Nanobody swaps against a phage gp6-like connector protein

A lone phenylalanine stands out from the alanine-rich helix at this site on the phage gp6-like head-tail connector protein from Parvibacter caecicola. Further along that helix lie acidic side chains and a histidine, and nearby a second helix runs into a polar loop. The structures described here were computed, and every verdict on binding is a prediction drawn from a modeled interface, with nothing measured.

Target sequence: MAAQLGELDAADIPDELLFDHFRIDPEYEEPASLDFARACRAAAYDHVREAYGIDEQTMSAHPSIAIAVLAVARDMFDNRDMEGRAHSNRTVEAVMSSFDFNLI

Starting nanobody (VHH): QVQLVESGGGLVQAGGSLRLSCAASESISSFPLLGWFRQAPGPEREFVATIARSSSEPYYRNSVKGRFTISRDNAKNTVYLQMNNMKPEDTAVYYCAAYRSGGRTVFELFWYWGQGTQVTVSS

The two are predicted to dock like this:
Amino acid sequence: MAAQLGELDAADIPDELLFDHFRIDPEYEEPASLDFARACRAAAYDHVREAYGIDEQTMSAHPSIAIAVLAVARDMFDNRDMEGRAHSNRTVEAVMSSFDFNLI
Amino acid sequence: QVQLVESGGGLVQAGGSLRLSCAASESISSFPLLGWFRQAPGPEREFVATIARSSSEPYYRNSVKGRFTISRDNAKNTVYLQMNNMKPEDTAVYYCAAYRSGGRTVFELFWYWGQGTQVTVSS
């Protein structure tokens, strides 16, 4: 098993990379938290795709988009206790600014 | 300010069913992620189910798969949790939650929570 950034597909981010990016250890983490991390991954994919108007082929063609998806997913996961507090995700902004997409 | 209001909680015997509703003050089609969490007596609020704006499939915590169904009605601005074959371990305060961009960019992200509705499953 070797997930390399150059081969990363936003539609198929492996659990190992997801948990590593979230800094959680699946051996010790509550099962419900692991399930939630996977839900965040799926929702983040949809969010990035819809917000930027990206087709599925393009989502998969650019590993940097997979990094943006991970950043959004981690934000969902980490910040659920920060109700109503605005914050920015500079990783998503930096990655996505290199593409000429229409924001919705 | 987004407001979420849960209803439908109550007392049910093991094996029974309840349907929770979460009414939103804004169009629910604008939220990338909607879901239900619950908090039993104890320290943590735990994930139950989510439904994404455009995803065809909801996500569930493993212990409720096949028993609970999350759905939404965009016309009524309401998210539902149908809970079947309920067990005593399902007893908790259930919270509706929504994740949304709060600004003009995808970079200003917020969670919103309802006040919770109590669900009690007696054996």

Residues are numbered sequentially along each chain, without an antibody scheme. In the starting model, the nanobody's CDR1, CDR2 and part of its framework lay along the target helix from D35 to E50, while CDR3 reached target M76 and the loop around R80 to H87. Each round applied a few swaps to the reference, meaning the best design so far. Swaps always name binder residues.

Round 1 combined Y59L in CDR2 with Y99S and F110L in CDR3, and ranked lower than the starting design. Binder Y59 had rested on target R38, A39 and A42, Y99 had hydrogen-bonded to target D75 and touched M76, and F110 had covered the target loop from G84 to A86. The variant could not be placed reliably. Removing so much aromatic surface plausibly hurt, but no single swap can be blamed.

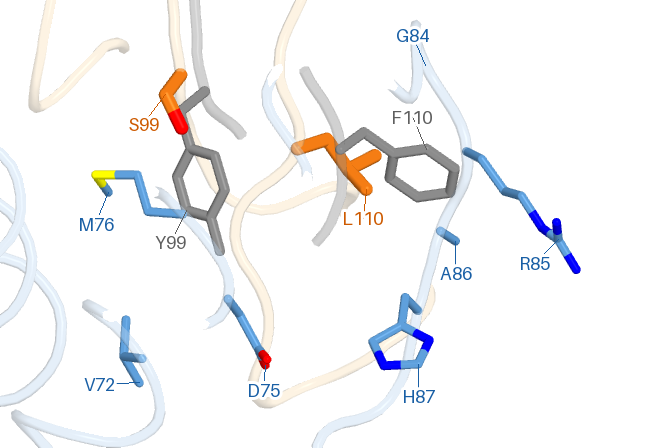
F110L and Y99S near target D75, M76 and G84 to H87, with old side chains gray, new ones orange and target residues blue. In every panel, a dashed line is a polar contact in that particular model; the description keeps to bonds found in a majority of the models.

Round 2 paired Y59M with V106F and also ranked lower. Binder V106, in CDR3, had sat against target H47, A51 and Y52, and the new model was too uncertain to show what replaced those contacts. Phenylalanine may have crowded that spot, or flexible methionine may have been a poor substitute for the flat ring at binder position 59.

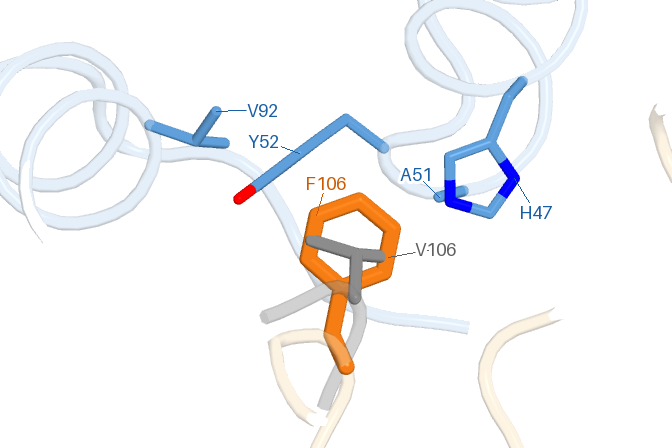
V106F beside target H47, A51, Y52 and V92.

In round 3, the CDR3 swaps Y99I, F107R and L109P gave a lower-ranking design. Binder F107 had touched target V92 and E93, with a backbone bond to N89, and binder L109 had bonded through its backbone to target H87. No dependable pose emerged. Isoleucine cannot make tyrosine's side-chain hydrogen bond to target D75, which was one possible cost.

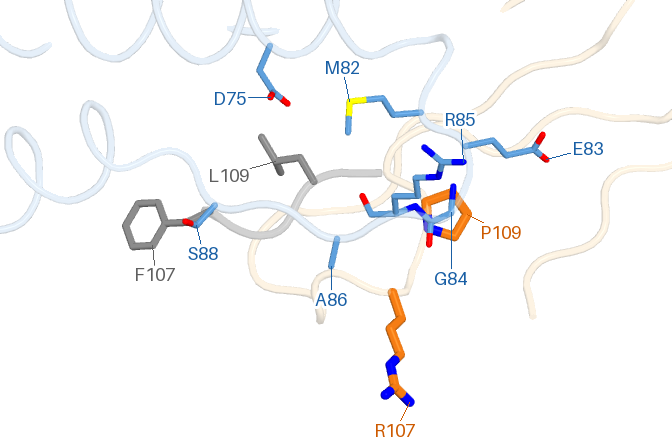
F107R and L109P laid onto the earlier design's pose, with target D75, M82 to A86 and S88.

Round 4 brought P32Y in CDR1 and A52I in CDR2, and the design ranked higher. Binder P32 had touched only target H47, whereas tyrosine spread across D46, H47 and E50. Binder A52 had scarcely reached the helix, whereas isoleucine settled onto target A39, A42 and A43. Nearby, binder S54 moved its hydrogen bonding from target E50 to D46. Alanines leave a shallow, nonpolar surface on a helix, so the larger side chains probably filled unused space, though their shares cannot be separated. Both swaps entered the reference.

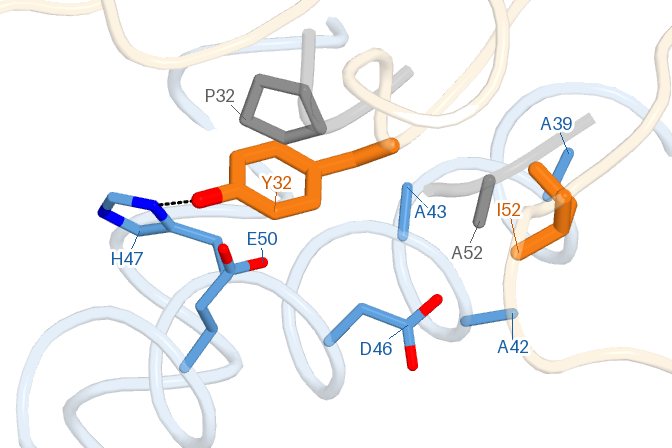
P32Y and A52I along target A39, A42, A43, D46, H47 and E50.

With L33V, S101Q and E108V, round 5 ranked far lower than this new reference. Binder L33, in CDR1, had rested on target A43, while the CDR3 residues S101 and E108 had only grazed target H47 and H87, respectively. Shorter valine might have failed to reach the helix, but without a trustworthy pose that remains a guess.

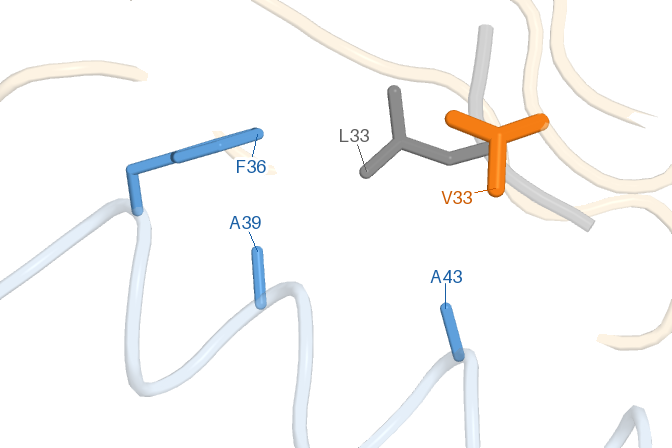
L33V near target F36, A39 and A43.

Round 6 tried S54N and Y59F, both in CDR2, and ranked about level with the reference. Phenylalanine kept tyrosine's contacts with target R38, A39 and A42, suggesting that the ring mattered more than the hydroxyl. Binder N54 hydrogen-bonded to target D46 and E50, and binder R53 gained a salt bridge to D46, but binder Y32 and I52 each lost some packing. Neither swap was kept.

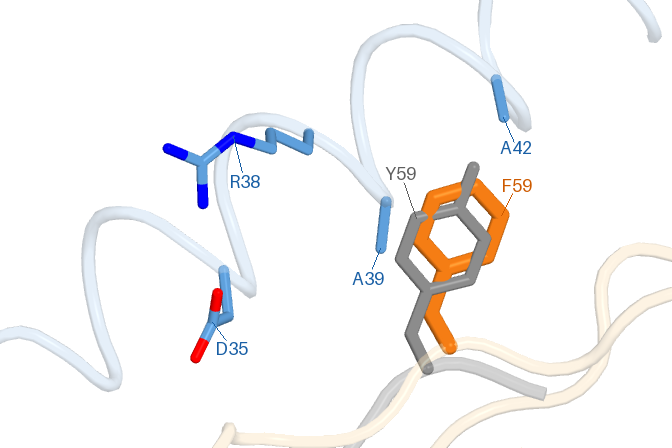
Y59F beside target D35, R38, A39 and A42.

Y32I, I52V and F107N, in round 7, left the ranking essentially unchanged. Binder I32 touched target H47 and M76, giving up D46 and E50, and binder V52 covered the same alanines as isoleucine. Binder F107 had leaned on target Y52 and E93, while asparagine hydrogen-bonded to that tyrosine and touched V92 and E93. These positions appeared to allow some variety, and the reference stayed as it was.

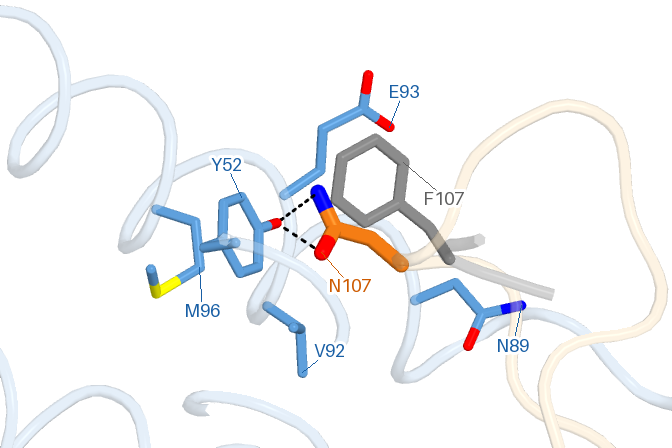
F107N among target Y52, N89, V92, E93 and M96.

Round 8 introduced T50L, Y59R and V106N, which together ranked far lower. Binder T50, in CDR2, had just brushed target A39, and binder V106 had lain against target A51. The variant's placement was uncertain, leaving several possible causes. Leucine added bulk near the helix, arginine put a positive charge where tyrosine had met target R38, and asparagine made a nonpolar contact polar.

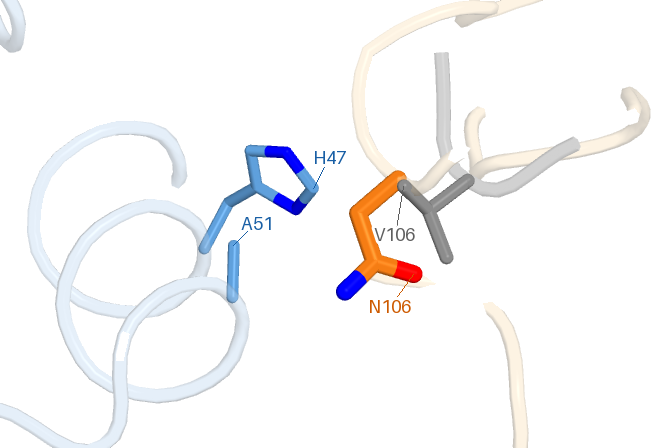
V106N next to target H47 and A51.

The round 9 design, carrying L109Q and W111E in CDR3, ranked far lower too. Binder W111 had nestled against target F36, M76 and R80 and hydrogen-bonded to the M76 backbone, while binder L109 had touched target H47. There was no reliable new pose to inspect. Glutamate offers neither tryptophan's broad ring nor its hydrogen-bond donor, making it a reasonable suspect, although glutamine may have contributed.

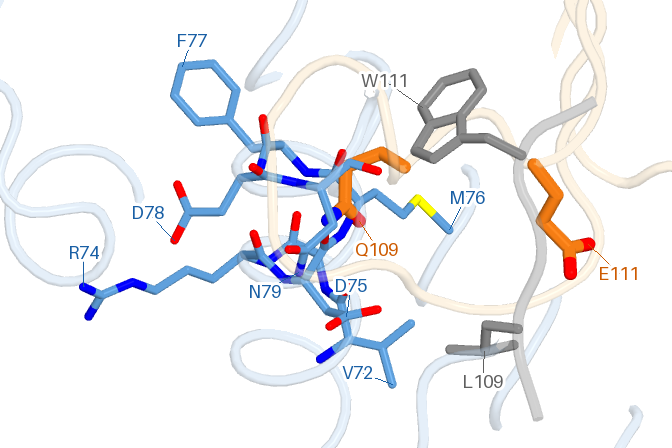
W111E and L109Q superimposed on the earlier design's pose, with target V72 through N79.

Round 10 made the CDR3 swaps L109P and F110A and ranked higher. Leucine had touched target H47 and formed a backbone bond with H87, whereas proline lay against H87. Alanine kept phenylalanine's contact with target A86 but gave up R85. Elsewhere, binder Y99 gained a hydrogen bond to target H47, and binder F107 traded target E93 for H47 and V72. A stiffer, less bulky stretch may have let the rest of CDR3 sit better. The pair was carried forward.

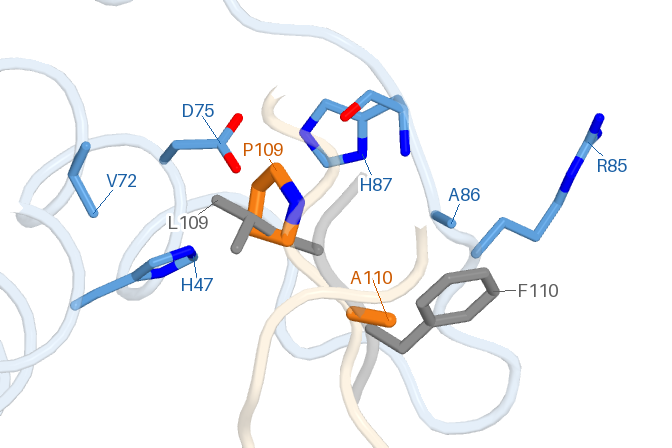
L109P and F110A with target H47, V72, D75 and R85 to H87.

Round 11, with T50M and G102M, ranked far lower than the updated reference. Neither methionine found much to hold: binder position 50 went from skimming target A39 to skimming F36, and position 102, in CDR3, still only brushed target A86. Meanwhile, binder Y32 lost target E50, binder S54 lost its backbone bond to target D46, and binder Y99 lost its bond to target H47. The added bulk seems to have disturbed contacts elsewhere.

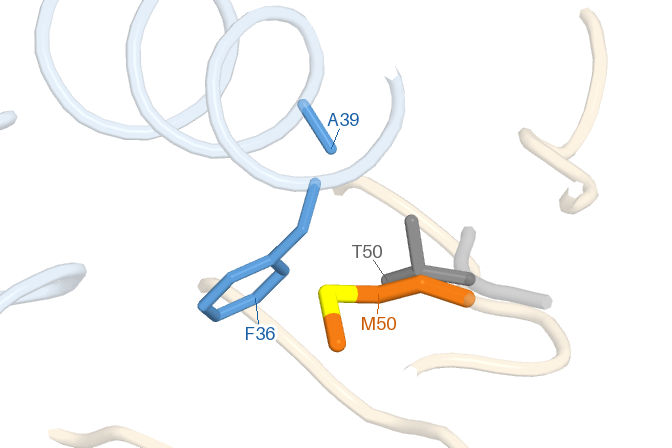
T50M near target F36 and A39.

Y32F, E108T and W111D followed in round 12, and the result ranked far lower. Binder Y32 had covered target D46, H47 and E50, and binder E108 had touched target H87, but the variant could not be positioned with confidence. As in round 9, an acid replaced the tryptophan facing target F36 and M76. That repetition pointed toward W111, although it was never swapped alone.

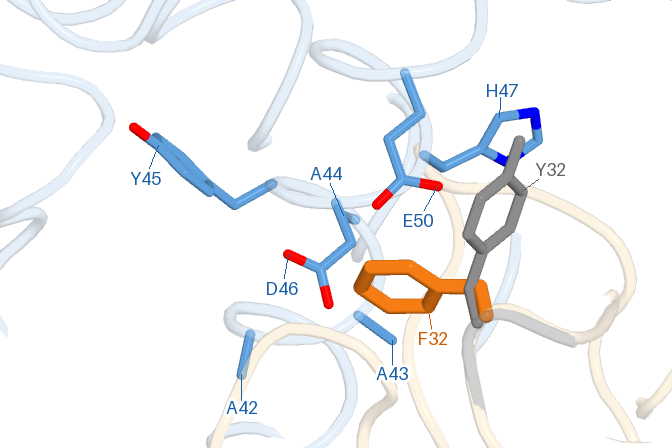
Y32F laid onto the earlier design's pose, beside target A42 through H47 and E50.

Round 13 combined S56G in CDR2 with F107R and E108N in CDR3, and it ranked higher. Binder position 56 had no lasting target contact before or after. Arginine gave up phenylalanine's packing on target H47, Y52, V72, N89 and V92, and asparagine only grazed target A86 and H87. Elsewhere, binder L33 gained target F36, binder I52 traded target A39 for D46, and binder S54 bonded to target E50, while binder Y32 lost E50 and binder Y99 lost its bond to target H47. These mixed changes do not readily explain the gain.

All three swaps joined the reference. It now held both F107R and L109P, making Y99I the likeliest liability in round 3, though the surrounding sequence differed.

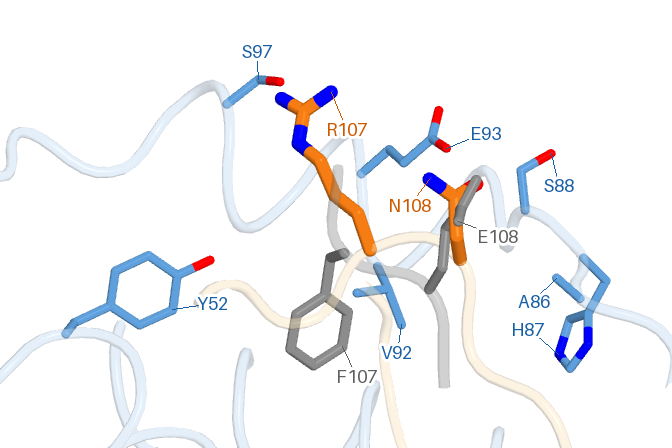
F107R and E108N with target Y52, A86, H87, V92 and E93.

In round 14, R53L, N108P and A110Y ranked far lower. Binder R53, in CDR2, had formed a salt bridge with target E50, and leucine made no stable contact in its place. Binder P108 lost even a light touch on the target loop, although Y110 pressed against target H87. Packing of binder L33 on target M76 and of binder I52 on target D46 also disappeared. The lost charge pair was a plausible cause, but the CDR3 swaps could have mattered too.

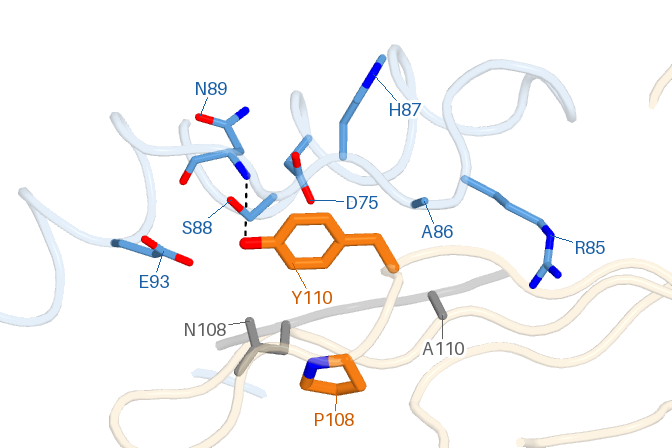
A110Y and N108P near target D75, R85 to N89 and E93.

Round 15 tested Y32A, S101E and Y112K, giving a design that ranked far lower. Binder Y32 had rested on target H47, binder S101 had hydrogen-bonded to it, and binder Y112 had touched target G84. The nanobody shifted, leaving the new alanine barely reaching target D35, the glutamate close to that same negative charge, and the lysine without a steady partner. Weaker contact around the histidine and charge repulsion may both have played a part.

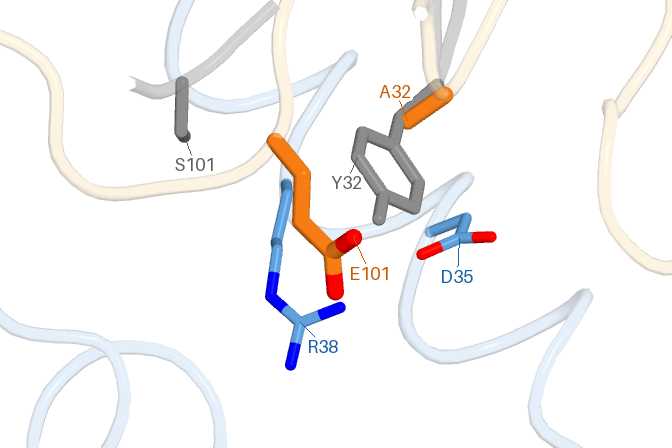
Y32A and S101E near target D35 and R38, with the old binder laid onto the new pose.

A far lower ranking is what I52E, Y99L and V106P produced in round 16. Binder I52 had covered target A42, A43 and D46. In the altered pose, glutamate kept A42 but brought its negative charge close to D46. Binder L99 still touched target M76 but lacked tyrosine's bond to D75, and binder P106 lost valine's contacts with target H47, V72 and V92. Each swap removed something plausibly useful, so the blame cannot be divided.

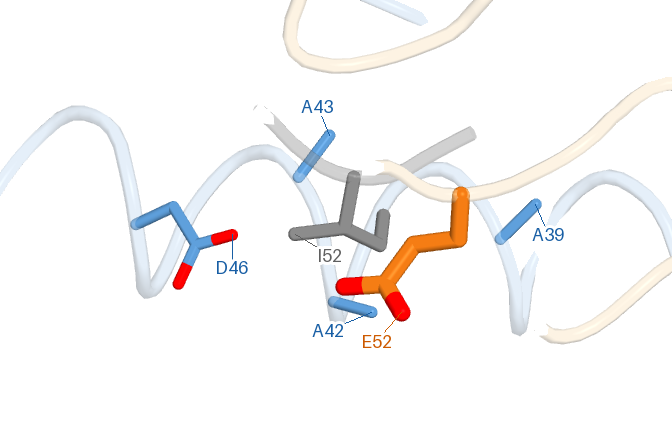
I52E facing target A39, A42, A43 and D46.

Round 17 restored two starting residues through N108E and P109L, and ranked lower. Glutamate met target H87 more closely than asparagine had, and leucine kept the backbone bonding to H87 while reaching target H47. However, proline's packing on H87 was gone, binder L33 traded target M76 for C40, and binder V106 lost target V72. This fit the idea that CDR3 shape mattered more than extra local contacts, without isolating either swap. The reference stood.

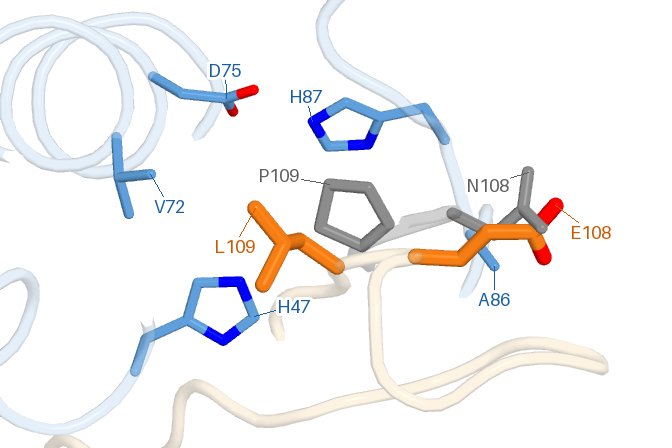
P109L and N108E with target H47, V72, D75, A86 and H87.

The best design overall was the one from round 13, carrying P32Y, A52I, S56G, F107R, E108N, L109P and F110A. It ranked far higher than the start in predicted binding, and its interface was modeled with confidence.

Final sequence: QVQLVESGGGLVQAGGSLRLSCAASESISSFYLLGWFRQAPGPEREFVATIIRSSGEPYYRNSVKGRFTISRDNAKNTVYLQMNNMKPEDTAVYYCAAYRSGGRTVRNPAWYWGQGTQVTVSS

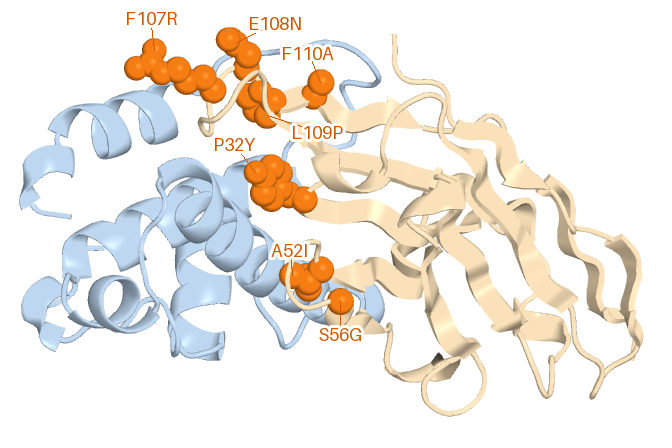
The whole final complex, with the target pale blue, the binder pale orange and side chains that differ from the start as orange spheres.

Along the target's alanine-rich helix, the predictions favored nonpolar cover: leucine at binder position 33, isoleucine or valine at 52, and an aromatic ring at 59, with framework F37 and F47 against target F36. Toward the helix's acidic end, they favored binder R53 paired with target E50, a small hydrogen-bonding residue at binder 54, and a sizable side chain such as tyrosine or isoleucine at binder 32 over target H47.

In CDR3, the favored designs kept Y99 for target D75 and M76, valine at 106, and W111 against target F36, M76 and R80, with framework W113 also holding R80. Proline at binder 109, beside target H87, was favored together with a small residue at 110, while 107 accepted polar side chains. Because swaps always came in groups, the warnings are inferences: avoid acids at binder 52, 101 and 111, extra bulk at 50, and losing the rings at 59 and 99 or the positive charge at 53.